# Fitting a nanobody to a Conexibacter endonuclease domain

The site in question poses a problem of mixed chemistry: across its helices, strands and loops, leucines, prolines and tryptophans lie beside charged and polar groups. A binder must cover the greasy surface without stranding the polar atoms. The target is an endonuclease domain-containing protein from Conexibacter, possibly just one domain of it, and the binder is a 116-residue nanobody.

Target sequence: MVRHHELPRPQTNAIVHGREVDAWWPSARLAVELDGWQDHGTRRAFQRDREKANSLAERGVTLLRFTHHDTVDRPAAVAGQISRMLERAASS

Starting nanobody: QVQLVESGGGLVRTGGSLRLSCAASGSISSLNAMKWYRQAPGLQREWIATILFNGGTGYASSVEGRFTGSRENEETVYLYLNNLEPEDTAVYYCEVVDLLTGKTYWGQGTQVTVSS

The two are predicted to dock like this:
């Protein structure tokens, strides 16, 4: 009964199909990236982010990205979204 | 369940430096953000720095360039206080945010006193 409330621990700083991600749940095929305060919206950075996301999606990996604002100001929302994705993966 | 212990405070002269530490014990997720606040007498508690689980840092403008945060591991972060001024005198608090549970925890604080 407690398993749905206790989230599995991720691998941190993981390499997934040649791409580094901040957190990785292999069984759920879920990756998380957390942007820092020095996030830059340059065209090159935007293009690289899209290429990473598309590459991971081709391999069946779901990538969630959160801003530092999300983690600092809305930690429960971040935890909730991760939890829902992990629960969805377990029931599929 | 999670306990936070701040340490490293003390008395230092203007222009001096200190290193504060915040150590979490208990069952804390590796996905966490550790935040520093301070509260001077008669003032509201002020956010001053955040250290994310991936090592990313952010600072309030009042301390940027003088204070530096770093992460030692999943449970421990430091705050280096440089070029201290009397207005930096405050109790410094650590807050940890567990991003897997959404829960937050606070330490009891460590006193920093900067004399002229």
């Amino acid at each position: 009964m407690v398993r749905h409330h206790e989230l599995p621990r991720p691998q941190t700083n993981a390499i997934v199909h040649g791409r580094e991600v901040d957190a990785w749940w292999p069984s759920a095929r879920l990756a998380v990236e957390l942007d820092g305060w020095q996030d830059h919206g340059t065209r090159r950075a935007f293009q690289r982010d899209r290429e990473k996301a598309n590459s991971l999606a081709e391999r069946g990996v779901t990538l969630l990205r959160f801003t530092h604002h999300d983690t600092v100001d809305r930690p429960a929302a971040v935890a909730g979204q991760i939890s829902r994705m992990l629960e969805r993966a377990a029931s599929s | 369940q999670v306990q936070l212990v701040e340490s490293g405070g003390g008395l230092v002269r203007t222009g001096g430096s200190l290193r504060l530490s915040c150590a979490a014990s208990g069952s804390i997720s590796s996905l966490n953000a550790m935040k520093w606040y301070r509260q001077a007498p008669g003032l509201q508690r002020e956010w001053i720095a955040t250290i994310l689980f991936n090592g990313g840092t952010g600072y309030a403008s009042s301390v940027e360039g003088r204070f530096t945060g770093s992460r030692e591991n999943e449970e421990t972060v430091y705050l280096y206080l440089n070029n201290l001024e009397p207005e930096d005198t405050a109790v410094y608090y650590c807050e940890v945010v567990d991003l897997l549970t959404g829960k937050t925890y606070w330490g009891q604080g460590t006193q920093v006193t900067v004399s002229s």

Every structure here is predicted, and every verdict on binding is computed from those structures, not measured. Residues are numbered sequentially along each chain, without an antibody numbering scheme. Each trial mutates the best design so far, called the reference, and is compared with it. Mutations are always in the binder.

## 1. L31R

Q: What does L31R do in CDR1?

A: Predicted affinity is far lower. In the reference, L31 rests against the target's P10, A23 and W25, whereas the variant cannot be placed reliably. Arginine probably brings a charge to a patch that cannot compensate for it.

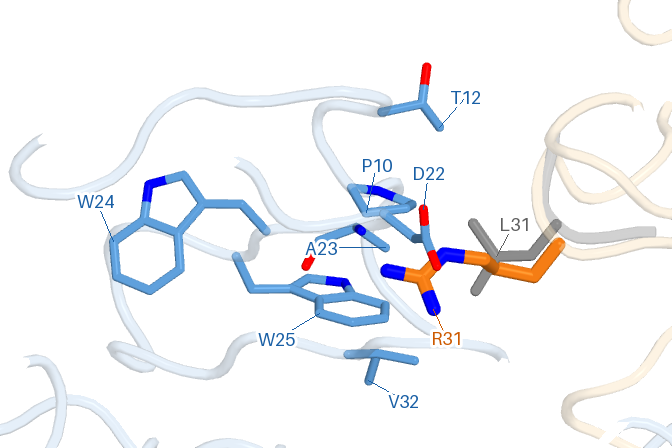
L31R laid onto the earlier design's pose near target P10, A23 and W25, with the old side chain gray, the new one orange and target residues blue. Each close-up shows one of several predicted models, with close polar atoms joined by dashes; the text follows the consensus of the predictions, so the two can differ.

## 2. L100W

Q: How does L100W fare in CDR3?

A: It is predicted to be strongly deleterious. Leucine lies against the target's L7, W25 and I82, and tryptophan leaves the binding mode uncertain. The indole is also hydrophobic, so its bulk or shape is the likelier problem.

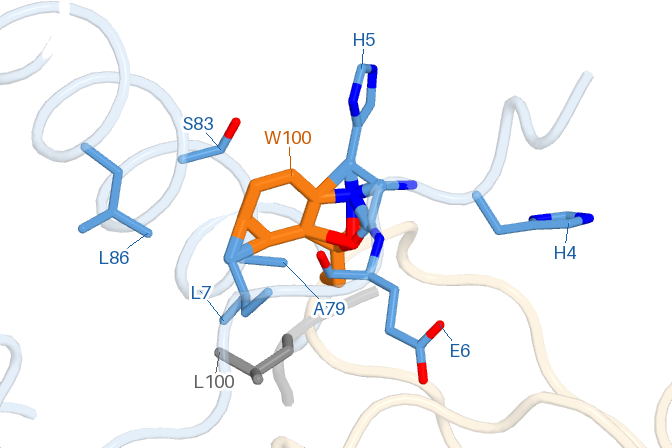
L100W with target L7, A79, S83 and L86.

## 3. G102A

Q: What follows from G102A in CDR3?

A: The mutation is predicted to be neutral. Glycine only grazes the target's helical P75, A76 and A79. The added methyl meets A76, while binder L31 loses touch with target A23. The starting design remains the reference.

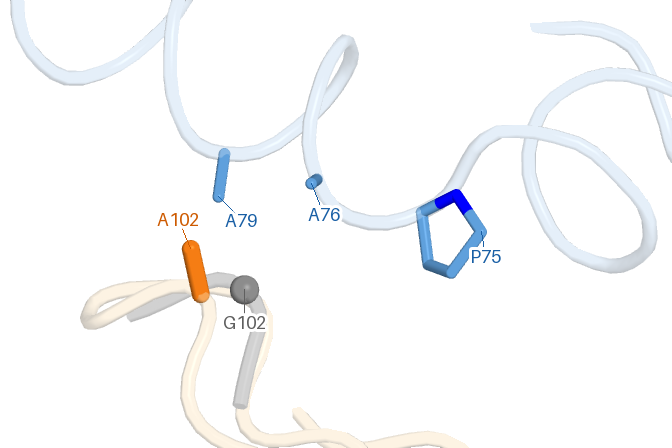
G102A beside target P75, A76 and A79.

## 4. N54I/L99N

Q: What happens with N54I/L99N, spanning CDR2 and CDR3?

A: This variant is expected to be a much weaker binder, and its placement is unresolved. N54 normally hydrogen-bonds to target D22 and the backbone of L34, while L99 covers target T71 and P75. Isoleucine cannot make those bonds and asparagine offers less nonpolar surface, so either could be responsible.

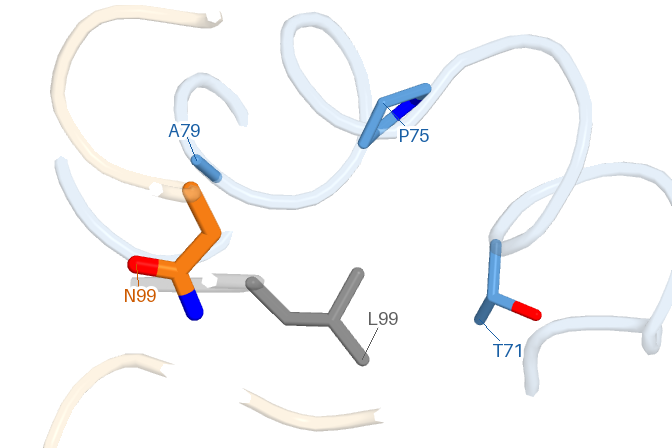
L99N laid onto the earlier design's pose, with target T71, P75 and A79.

## 5. L52I/G58S

Q: How does the CDR2 pair L52I/G58S compare?

A: It is computed to be highly unfavorable. In the reference, L52 leans on the target's L34 and W37, and G58 skims W37. The variant has no dependable model, and the effects of branching at 52 and a new hydroxyl at 58 cannot be separated.

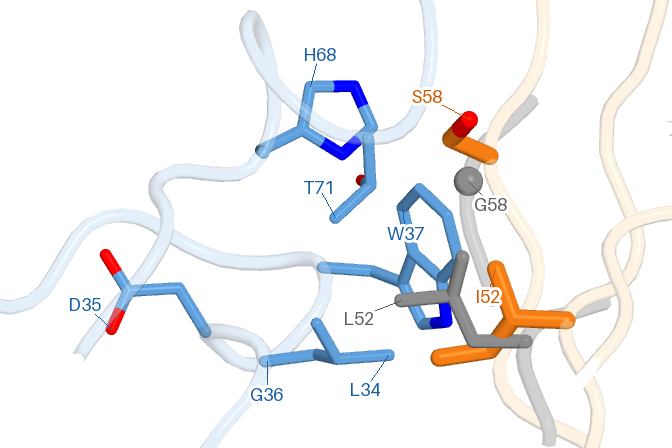
L52I/G58S near target L34, W37, H68 and T71.

## 6. G102M

Q: What is the effect of G102M?

A: Predicted affinity drops sharply, and no convincing complex emerges. Glycine sits just off the target's P75, A76 and A79. Since alanine is tolerated there, methionine probably needs more room than the gap provides.

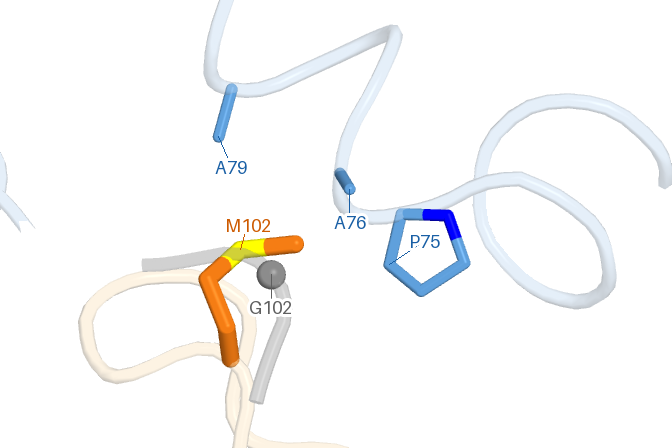
G102M with target P75, A76 and A79.

## 7. F53L

Q: Where does F53L, in CDR2, leave the design?

A: Predicted affinity is about the same, so the reference stands. Phenylalanine contacts target D22 and L34, while leucine turns to T12. Binder L31 and L99 now reach target L34, which may make up for the missing ring.

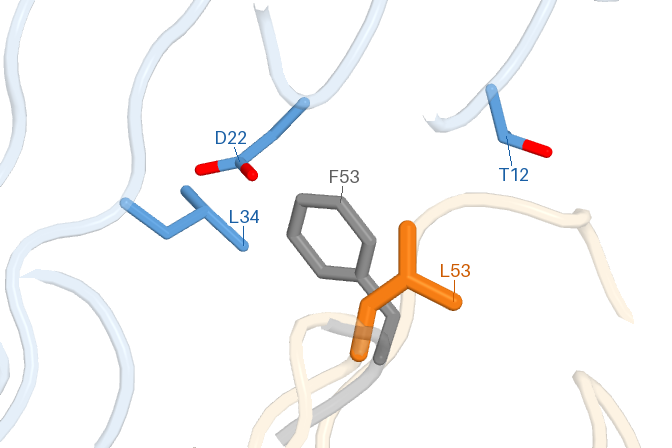
F53L among target T12, D22 and L34.

## 8. S30G/V97I

Q: What comes of S30G/V97I, in CDR1 and CDR3?

A: Predicted affinity is higher, and this variant becomes the reference. Position 30 stays at the fringe, near target R9 and T12, and I97 keeps valine's contact with target P75. The backbone of binder I28 gains a hydrogen bond to target R9, although L31 loses target A23 and L100 loses target W25.

Glycine may let CDR1 settle differently, or isoleucine may fill space better. Neither is tested alone, so the credit belongs to the pair.

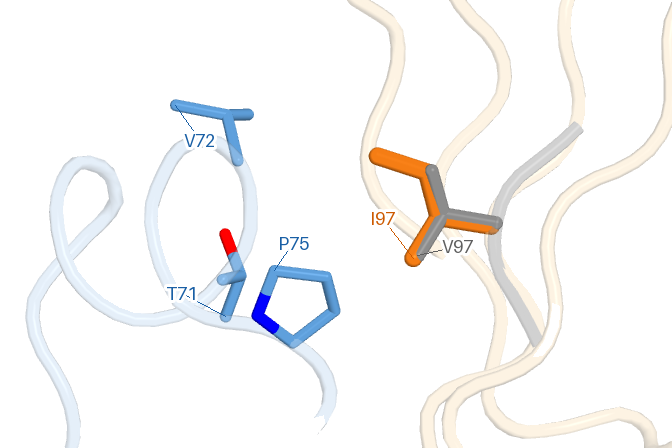
V97I with target T71, V72 and P75.

## 9. L52I

Q: What does L52I do by itself on this reference?

A: It is predicted to be deleterious. Isoleucine keeps target L34 but trades W37 for H68, and binder T50 picks up target V72. The new contacts apparently do not repay the loss of W37.

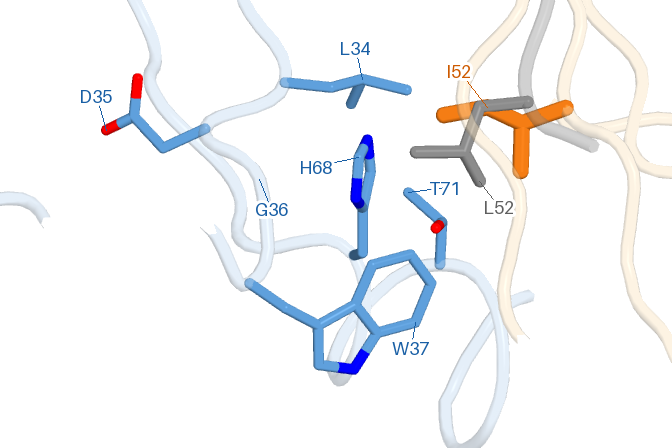
L52I beside target L34, W37 and H68.

## 10. L100I

Q: How does L100I compare in CDR3?

A: The variant is expected to be a weaker binder. Isoleucine retains leucine's contact with target L7 and adds W25, so the contacts do not explain the result. Branching next to the backbone may suit this loop less well.

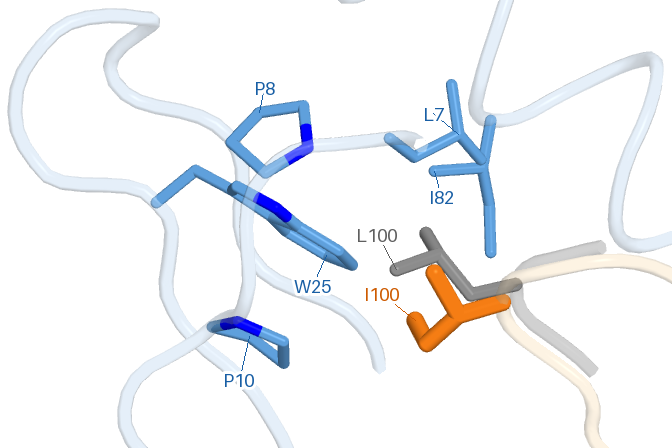
L100I with target L7, W25 and I82.

## 11. L52E/G58S

Q: What is the result of L52E/G58S?

A: The pair is computed to be unfavorable. E52 touches target L34 and H68 and hydrogen-bonds to H68 and T71, while S58 also bonds to H68. Leucine's contact with W37 is gone, however. The new bonds may not cover that loss and the cost of taking a carboxylate out of water, though neither mutation is isolated.

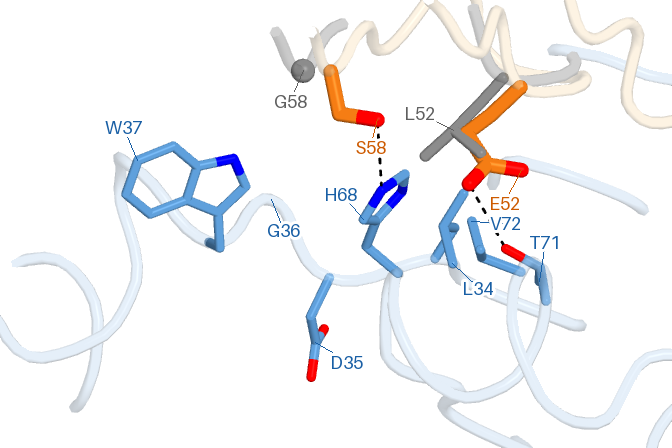
L52E/G58S with target L34, W37, H68 and T71.

## 12. L52W

Q: What happens with L52W?

A: Predicted affinity is far higher, and W52 is carried forward in the new reference. Tryptophan keeps leucine's partners, target L34 and W37, extends to H68 and V72, and hydrogen-bonds to T71. Binder L31 also gains contact with target P10.

The indole offers a broad nonpolar face and an NH donor. Unlike isoleucine or glutamate, it reaches H68 without giving up W37, which plausibly explains the gain.

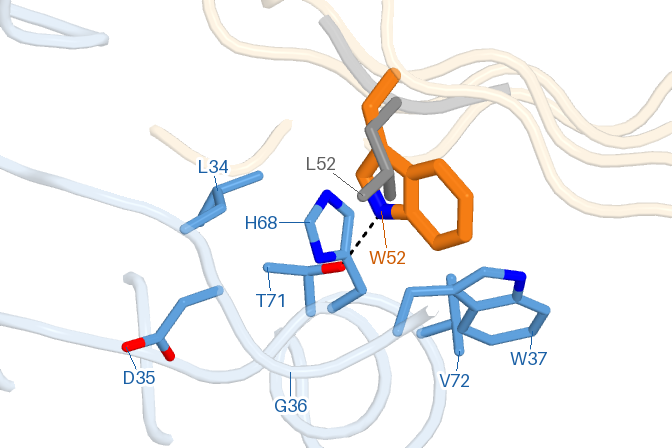
L52W among target L34, W37, H68, T71 and V72.

## 13. L99V

Q: How does L99V fare in CDR3?

A: It is predicted to be severely deleterious. Leucine lies across target T71 and P75, and with valine the complex is poorly defined. The shorter, beta-branched side chain probably cannot span the same surface.

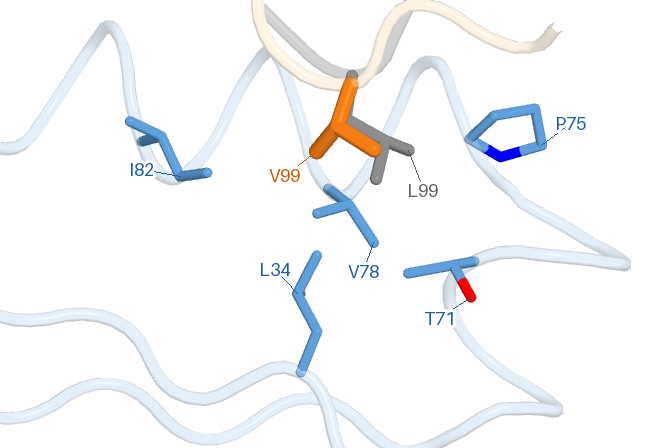
L99V near target T71, P75 and V78.

## 14. N54Y/G102N

Q: What follows from N54Y/G102N?

A: Predicted affinity is much lower, with no trustworthy arrangement of the chains. Tyrosine replaces the small amide that hydrogen-bonds to target D22, and asparagine adds bulk beside target P75, A76 and A79. Either mutation, or both, could disturb the fit.

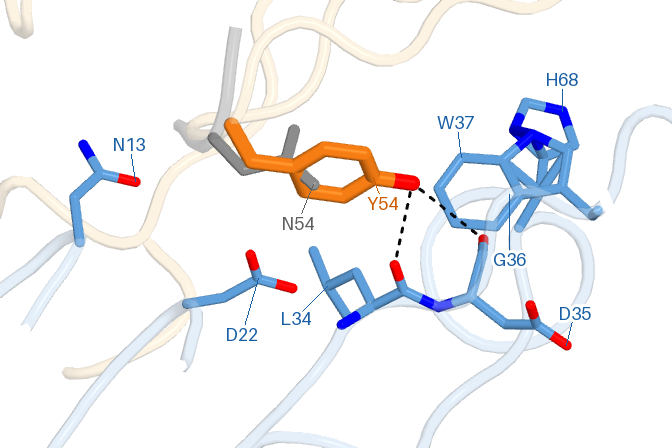
N54Y with target N13, D22, L34 and W37.

## 15. G102I

Q: What does G102I do?

A: It is computed to be very unfavorable. Isoleucine presses against target P75, A76 and A79, which glycine only brushes. Meanwhile binder I97 loses target V72, L99 loses P75 and L100 loses R9. The larger side chain seems to prop CDR3 away from its other partners.

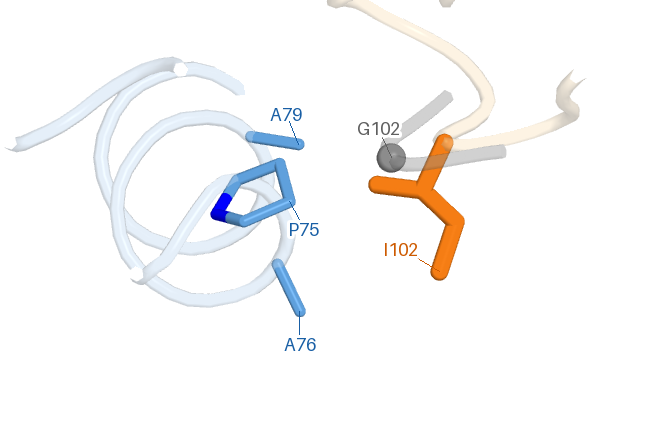
G102I against target P75, A76 and A79.

## 16. L31A

Q: How does the design respond to L31A?

A: A far weaker binder is expected, and its position on the target is unclear. Alanine probably falls short of target P10 and W25, which leucine covers. Together with L31R, this suggests a need for both reach and nonpolar character.

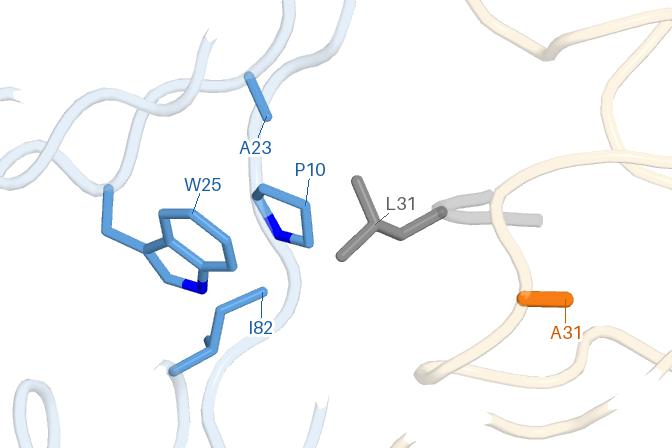
L31A laid onto the earlier design's pose, with target P10, A23 and W25.

## 17. F53E

Q: What is the effect of F53E?

A: Predicted affinity falls steeply, and the model finds no reliable docking. Phenylalanine in this reference contacts target T12, D22 and L34. Leucine was tolerated earlier, so the likely trouble is a negative charge beside acidic D22 and greasy L34.

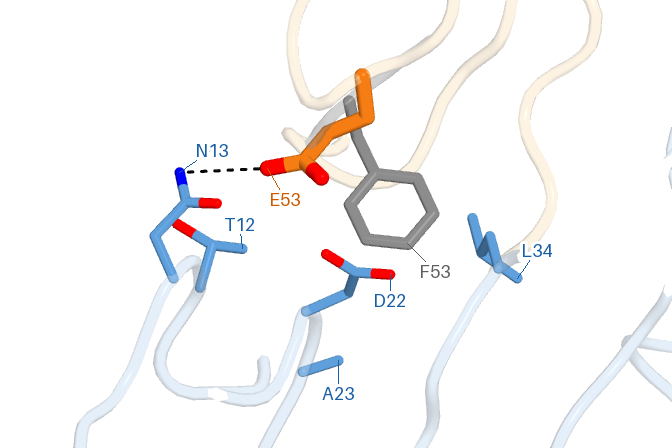
F53E near target T12, D22 and L34.

## 18. L100F/T101D

Q: What comes of L100F/T101D in CDR3?

A: The pair is predicted to be strongly deleterious, leaving the binding mode in doubt. L100 normally meets target L7 and R9, and T101 only skirts target A79. A poorly fitting ring would agree with L100W, but the new charge could also contribute.

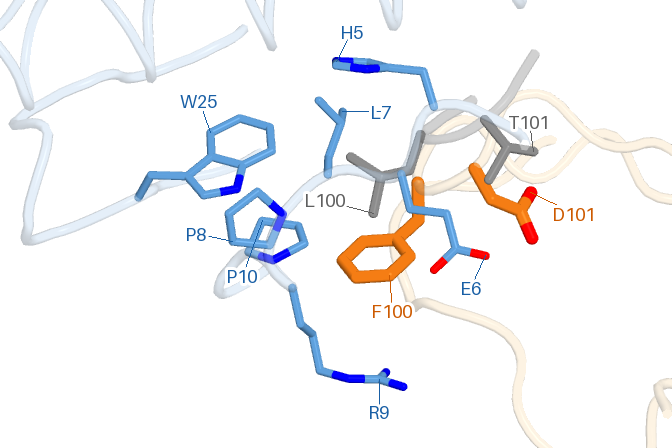
L100F/T101D with target L7, R9, P10 and W25.

## What the target wants

The best design comes from trial 12 and carries S30G/L52W/V97I. Its predicted affinity is far higher than that of the start, although the modelled interface is only moderately confident.

Final nanobody: QVQLVESGGGLVRTGGSLRLSCAASGSISGLNAMKWYRQAPGLQREWIATIWFNGGTGYASSVEGRFTGSRENEETVYLYLNNLEPEDTAVYYCEVIDLLTGKTYWGQGTQVTVSS

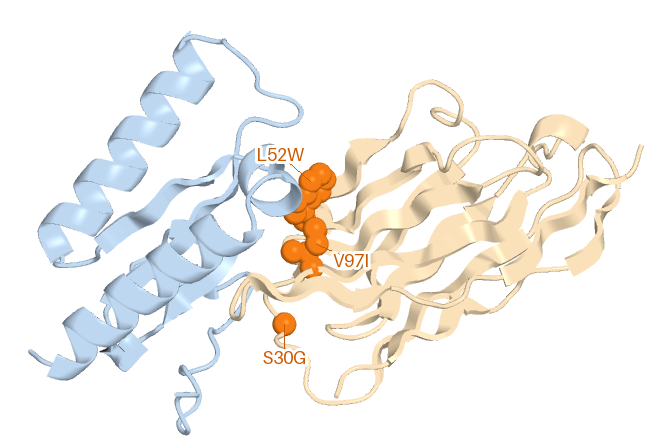
The whole final complex, with the target pale blue, the binder pale orange and side chains that differ from the start as orange spheres.

The predictions favor a largely nonpolar interface with a few well-placed hydrogen bonds. The clearest gain is tryptophan at binder position 52, which bridges target L34, W37, H68 and V72 and bonds to T71. Next to it, position 53 suits a hydrophobe, either phenylalanine or leucine. N54 bonds to target D22 and seems worth keeping, though it is only ever mutated in pairs.

Leucine is favored at binder positions 31, 99 and 100, facing target P10 and W25, T71 and P75, and L7 and R9, respectively. G30 and I97 are favored together, in a design where binder S27 and the I28 backbone bond to target R9. Position 102 should stay as small as glycine or alanine.

The predictions argue against charge at 31 or 53, shorter side chains at 31 or 99, isoleucine at 52 or 100, tryptophan at 100 and bulk at 102. Added contacts do not suffice on their own: a side chain appears to serve best when it gains new partners while preserving the existing fit.